# Fitting a nanobody to a helical site on an aldolase

The target, an aldolase from Acetobacteraceae (possibly just one domain), presents a largely helical surface where leucines and aromatic rings lie among charged and polar groups. A binder must cover the nonpolar patches while leaving their polar neighbours with partners or access to water. All structures and binding outcomes here are computational estimates, and none has been measured.

Target sequence: MPTTLQDREQAFEAKFAHDEEVRFLTRARRDKLFAHWAATELRLSEADTNALVKAVIAIPDGPGHEQALLRHVGDRLRGRSAGSEASLAAALGRCMEQAKLLEATADRSGTA

Starting nanobody (VHH): EVQLVESGGGLVQAGGSLRLSCVASGIPISLLSLAWYRQPPGNERDWVATIFGESTNYADSVKGRFTVSRDNAKNTLYLQMNSLEPEDTATYYCWDPVLEIWGQGTLVTVSS

Computed backbone of the complex, before any changes:
Amino acid sequence: MPTTLQDREQAFEAKFAHDEEVRFLTRARRDKLFAHWAATELRLSEADTNALVKAVIAIPDGPGHEQALLRHVGDRLRGRSAGSEASLAAALGRCMEQAKLLEATADRSGTA
Amino acid sequence: EVQLVESGGGLVQAGGSLRLSCVASGIPISLLSLAWYRQPPGNERDWVATIFGESTNYADSVKGRFTVSRDNAKNTLYLQMNSLEPEDTATYYCWDPVLEIWGQGTLVTVSS
């Protein structure tokens, strides 16, 4: 009786921890993809691409993370059609879909 | 696992052409942001070209001579190299910055 309840609680907590890890990794991959998308749109040098990726990775987690990400990348794309609010949102959405597929593919290869 | 394997290197005369291939396994190549790098003998790796979606970007030294492309059906990234010069002699690598994986490389030697 107590063992059964403890087993269910431990399984629940383990699932929550795993799900949070997957969400964090997926968002990190989305942000990296988004930075590389912007760098390629801007035709940045290798050094400037690396600097943009580093800046994007440094954006703090938590509330406002996506707003800060869109602002930072949008500032770099100011004056280009790719830098409109609609275009930035669409690009980030595609990067999120790509990140989810990368995670699903990586998770499948590791599943026993 | 996800792997990148380059092929198509070899010996070619100056002024000639060569097409390199990078085959991805374990993941659809359409999900990857991919780049070509090269390492001349005794030197560091240099960035050559990047493809992300429909956008491409090239190092100044190869603009107009090299073309990066991909074929999603064959899960393959290509580097078409025209008007080759002895300075293009290097081991060529494909690279995915999001998964942080390199291929093993393929050697290109351009003779005078």

Numbering is sequential along each chain, with no antibody scheme applied. Substitutions are always in the binder, and each variant is made from and compared with the best design so far.

## 1. Alanine in CDR1

Q: What does I27A do to the starting design?

A: The modelled interface improves, and A27 is carried forward. Isoleucine rests against target L102 and T105, which alanine only grazes. In CDR3, binder V98 gains a backbone hydrogen bond to target K32, and binder L99 meets target R29. The smaller side chain may let the binder settle differently.

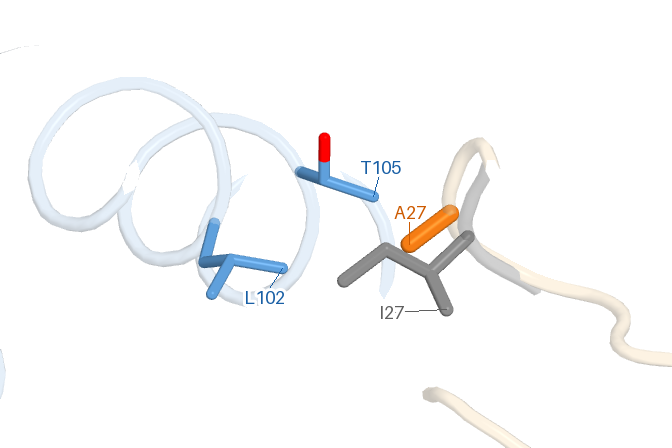
I27A near target L102 and T105, with the old side chain gray, the new one orange and target residues blue. Each close-up shows one of several predicted models, with close polar atoms joined by dashes; only those that persist from model to model count as bonds in the text.

## 2. Two changes in CDR3

Q: How do P97I and L99F fare together?

A: They are predicted to be very harmful and are dropped. Beforehand, binder P97 touches target H36 and binder L99 touches target R29. The variant cannot be placed reliably, so no new contacts explain the result.

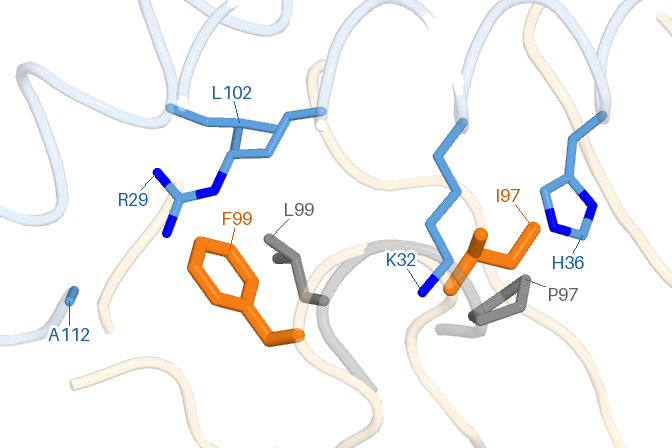
P97I and L99F with target R29, K32, H36 and L102.

## 3. Resizing CDR1 and CDR2 side chains

Q: What follows from A27I, L31A and F52L?

A: The modelled interface improves, and all three are kept. The binder shifts, and position 52 moves from target L33, H36, W37 and T40 to R94, C95 and Q98. The restored binder I27 meets target T105. Binder A31 retains target L102 but gives up L101, while the backbones of binder S30, A31 and L32 gain hydrogen bonds to target Q98. These may outweigh the lost bond between binder Y37 and target E46, though no single substitution can be credited.

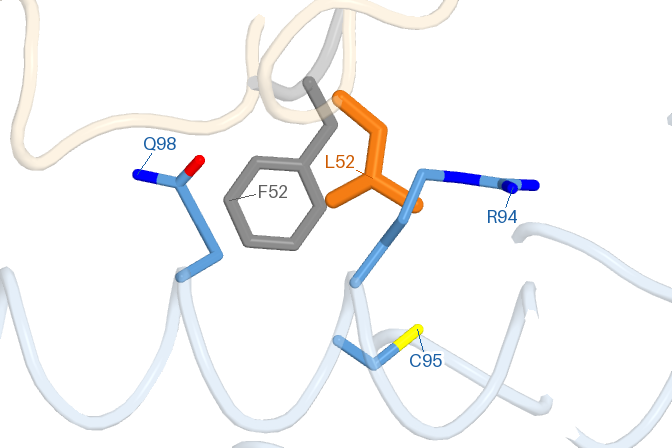
F52L with target R94, C95 and Q98, the old binder laid onto the new pose.

## 4. Glutamine in CDR2, isoleucine in CDR3

Q: Is G53Q with P97I helpful or harmful?

A: The pair is predicted to be harmful and is set aside. Binder I97 adds target L33 to proline's contact with H36. Binder Q53 lies against target R94 and Q98 but lacks glycine's backbone hydrogen bond to Q98, a possible cost.

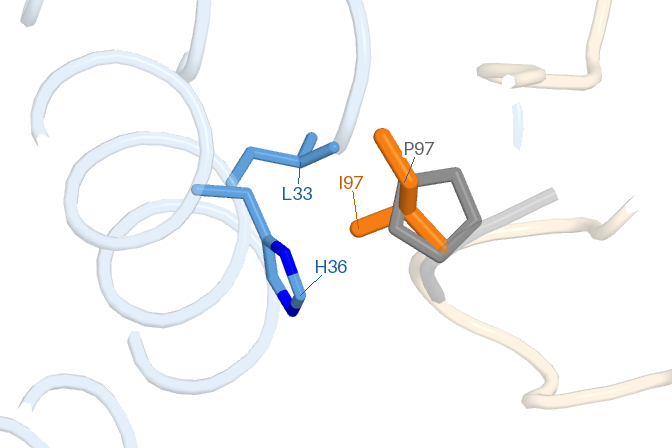
P97I beside target L33 and H36.

## 5. Glycine in CDR2, isoleucine in CDR3

Q: What happens with N57G and P97I?

A: The modelled interface improves, and both are retained. Glycine gives up asparagine's hydrogen bond to target E41 and only brushes T40. Binder I97 again spans target L33 and H36, and binder L52 moves back onto them, suggesting a shared hydrophobic cluster. Variant 4 also carries P97I, so the accompanying substitution evidently matters.

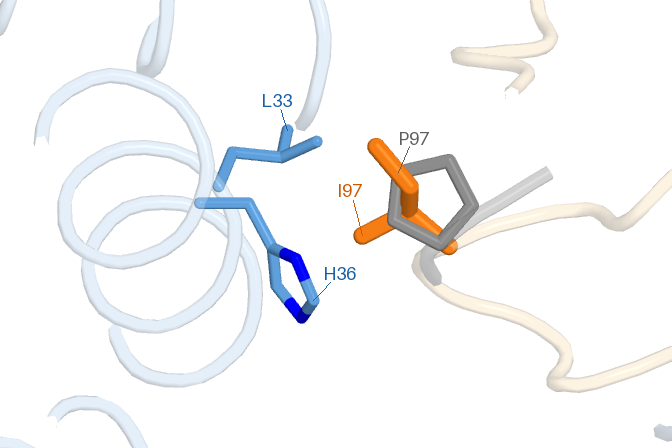
P97I against target L33 and H36.

## 6. Redistributing bulk in CDR3

Q: How does the design respond to I97Y and V98A?

A: The modelled interface deteriorates sharply, and neither is kept. Binder I97 covers target L33 and H36, while binder V98 reaches target R29, L33 and L102. No dependable binding arrangement emerges for the variant. Tyrosine may crowd the site, or alanine may leave a gap.

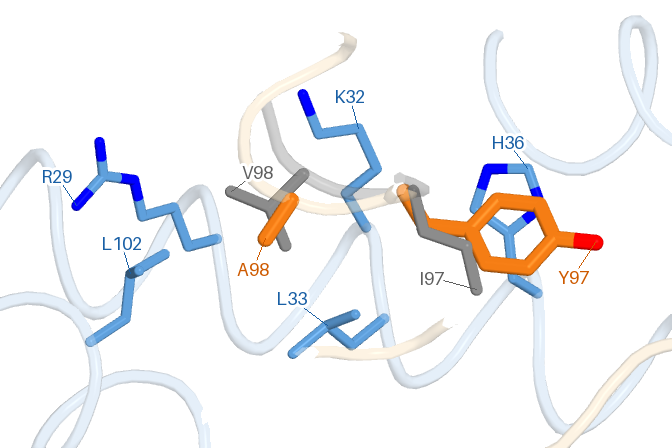
V98A and I97Y among target R29, K32, L33, H36 and L102.

## 7. Branched side chains in CDR1 and CDR2

Q: What comes of A31L with L52I?

A: This pair is predicted to be very harmful and is discarded. Like alanine, binder L31 contacts target L101 and T105 and bonds to Q98 through its backbone. Binder I52 keeps target H36 and W37 but loses L33. Isoleucine branches nearer the backbone and may fit less well, though this modest change hardly explains so large a decline.

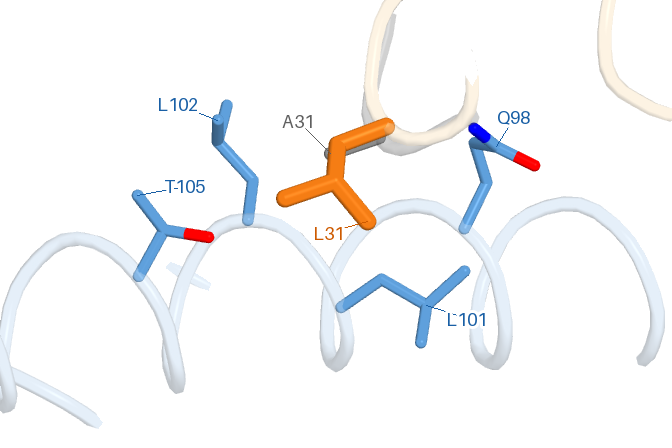
A31L near target Q98, L101, L102 and T105.

## 8. Tryptophan in CDR1, isoleucine in CDR3

Q: What is the effect of A31W and W95I?

A: The modelled interface deteriorates severely, so both are dropped. Binder A31 sits by target Q98, L101 and T105, and binder W95 leans on target H36. The variant's placement is too uncertain to tell whether added bulk or the lost ring is responsible.

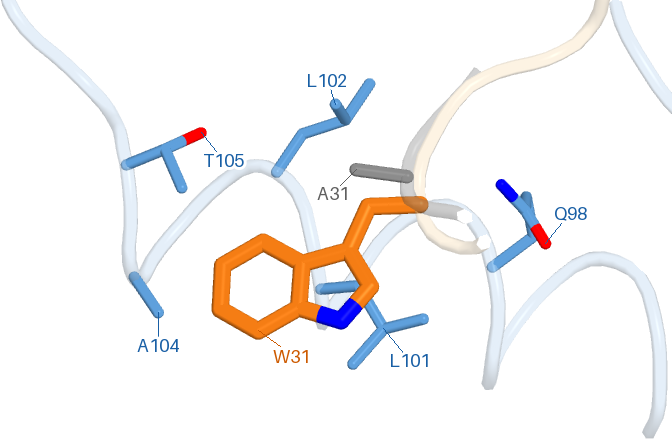
A31W with target Q98, L101, L102 and T105.

## 9. Arginine in CDR2, leucine in CDR3

Q: Where do Y58R and I97L lead?

A: They are predicted to do substantial harm and are not retained. Binder L97 keeps target H36 but loses L33. Binder position 58 only skims target R43 in either form, though arginine brings a like charge nearby. Either change could contribute.

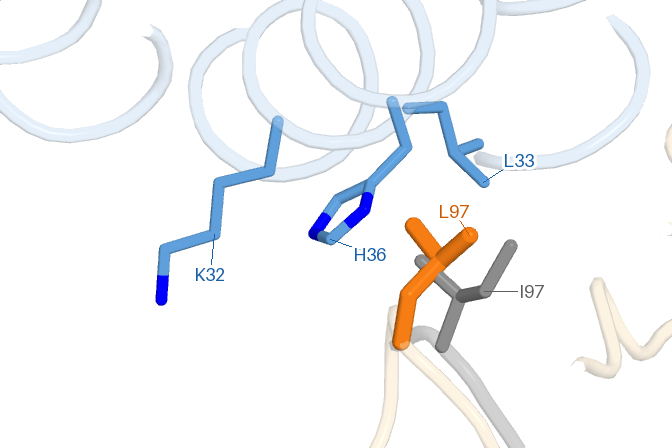
I97L beside target K32, L33 and H36.

## 10. Glycine in CDR2, phenylalanine in CDR3

Q: How do E54G and L99F perform?

A: They are predicted to be helpful, and both are carried forward. Binder position 54 has no stable target contact before or after. Binder F99 contacts target L102, as leucine does, and binder A31 now joins it there. Fuller coverage of L102 may help, but so might the changed charge or flexibility of CDR2.

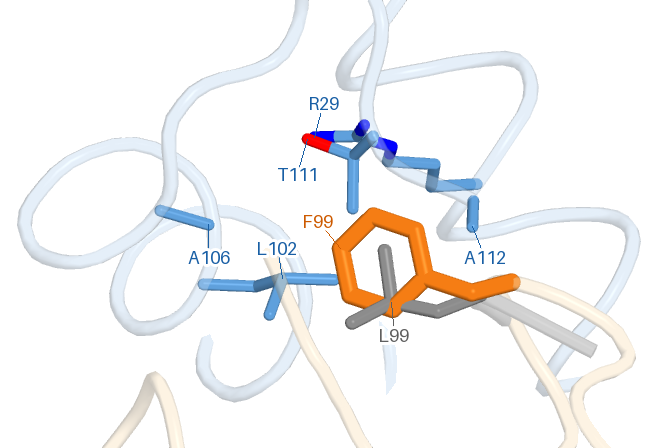
L99F with target R29, L102 and A106.

## 11. An acidic side chain in CDR1

Q: What does S30E do on its own?

A: It is predicted to be harmless but brings no clear gain, so S30 stays. Both residues bond to target Q98 through the backbone, which may explain the tolerance. Binder I27 trades target T105 for L102.

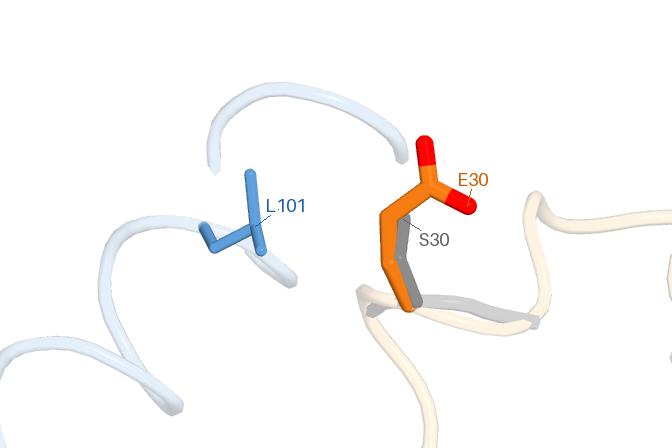
S30E near target L101.

## 12. Tyrosine in CDR1, leucine in CDR3

Q: What results from P28Y and F99L?

A: The modelled interface deteriorates greatly, and neither is adopted. Binder Y28 scarcely reaches target T105, where proline sits snugly. Binder L99 still meets target L102, but binder A31 no longer does, and binder V98 loses its backbone bond to target K32. Leucine serves at 99 in earlier designs, which casts suspicion on P28Y without isolating it.

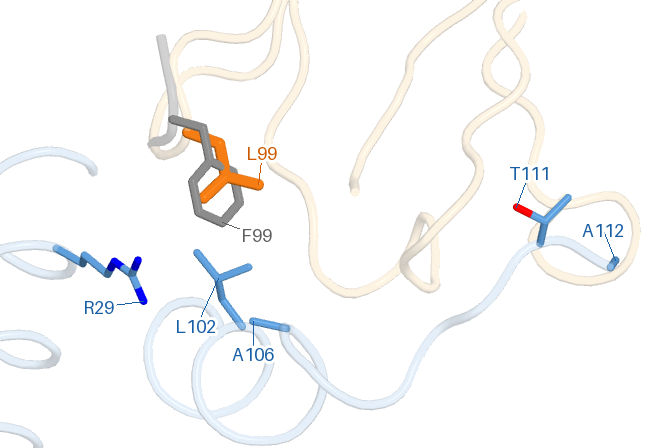
F99L with target R29, L102 and A106.

## 13. Larger side chains in CDR1 and CDR2

Q: How do A31M, S33T and S55Y fare?

A: The trio is predicted to be harmful and is left behind. Binder T33 gains a firmer contact with target L33, and binder Y55 spreads over target W37, T40, E41 and R94, hydrogen bonding to E41. However, binder M31 loses target L102 and the backbone bond to Q98, while binder L52 leaves target H36 and W37. The new contacts seem to displace more useful ones.

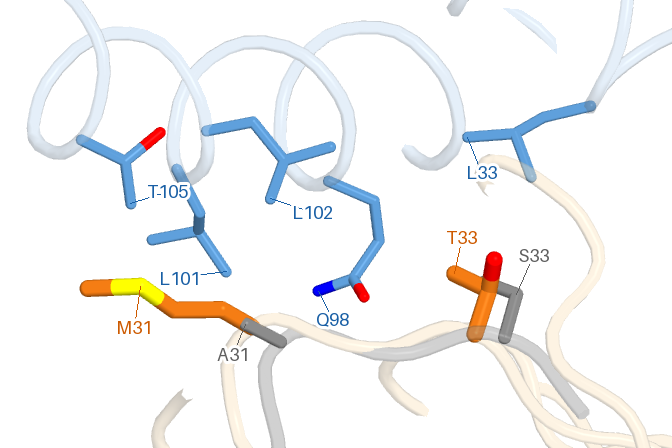
A31M and S33T near target L33, Q98, L101 and L102.

## 14. A nonpolar side chain in CDR2

Q: What does T50I change?

A: The modelled interface deteriorates, so T50 remains. Isoleucine presses against target T40, which threonine hardly reaches, but binder framework residue W47 loses target R43. The extra bulk may disturb that neighbouring contact.

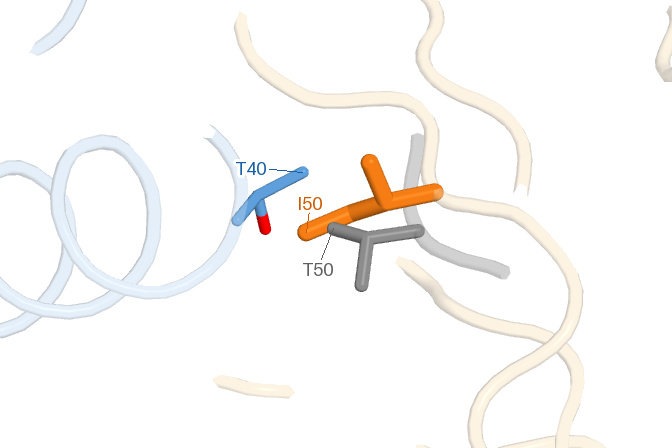
T50I beside target T40.

## 15. Prolines and an aspartate

Q: What is the outcome of G53P, I97P and F99D?

A: Together they are predicted to be harmful, and none is kept. Binder P53 gains target R94 and Q98, including a backbone bond to R94. But binder P97 holds only target H36, and binder D99 abandons target L102, barely reaching R29. Binder L52 and A31 also lose target L33 and L102, respectively. Uncovering these leucines is a plausible cost.

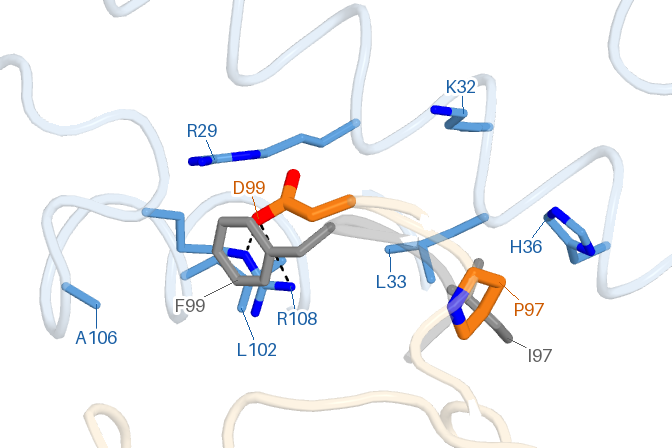
I97P and F99D with target R29, L33, H36 and L102.

## 16. Changes across CDR1 and CDR3

Q: What do I27N, I97W and I101V produce?

A: The modelled interface deteriorates drastically, and all are dropped. Beforehand, binder I27 contacts target T105, binder I97 covers target L33 and H36, and binder I101 has no lasting partner. The variant finds no trustworthy placement. Tryptophan may be too large at 97, but the cause is unresolved.

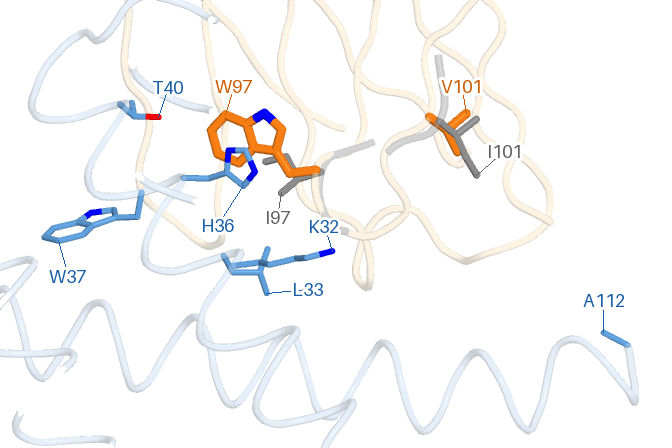
I97W and I101V with target K32, L33, H36 and W37.

## What this target wants

Variant 10 is the best overall, with a confidently modelled interface predicted to be far better than the starting one. It carries L31A, F52L, E54G, N57G, P97I and L99F.

Final sequence: EVQLVESGGGLVQAGGSLRLSCVASGIPISALSLAWYRQPPGNERDWVATILGGSTGYADSVKGRFTVSRDNAKNTLYLQMNSLEPEDTATYYCWDIVFEIWGQGTLVTVSS

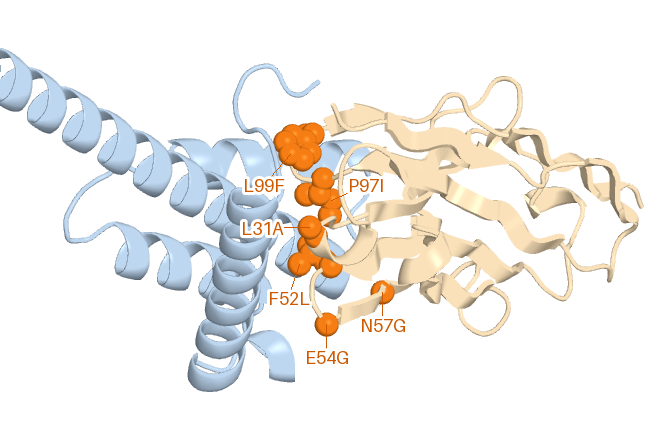
The final complex, with the target pale blue, the binder pale orange and side chains that differ from the start as orange spheres.

The predictions favor hydrophobic coverage of two patches. Binder L52, W95 and I97 gather on the one formed by target L33, H36 and W37. Binder I27, P28, A31 and F99 cover target L101, L102 and T105, and binder V98 bridges the patches. In the final pose, the preferred side chains appear to be small at 31, aliphatic at 52 and 97, and nonpolar at 99, although these preferences come from combined substitutions.

Polar contacts complete the fit. The backbones of binder S30 and A31 bond to target Q98, and that of binder V98 to target K32. Binder E100, R45 and D60 form salt bridges with target K32, E46 and R43, respectively.

The predictions argue against isoleucine at binder position 50 and, less directly, against bulk at 31, aromatic rings at 97 and charge at 99. They favor keeping target L33 and L102 covered over adding contacts that displace established ones.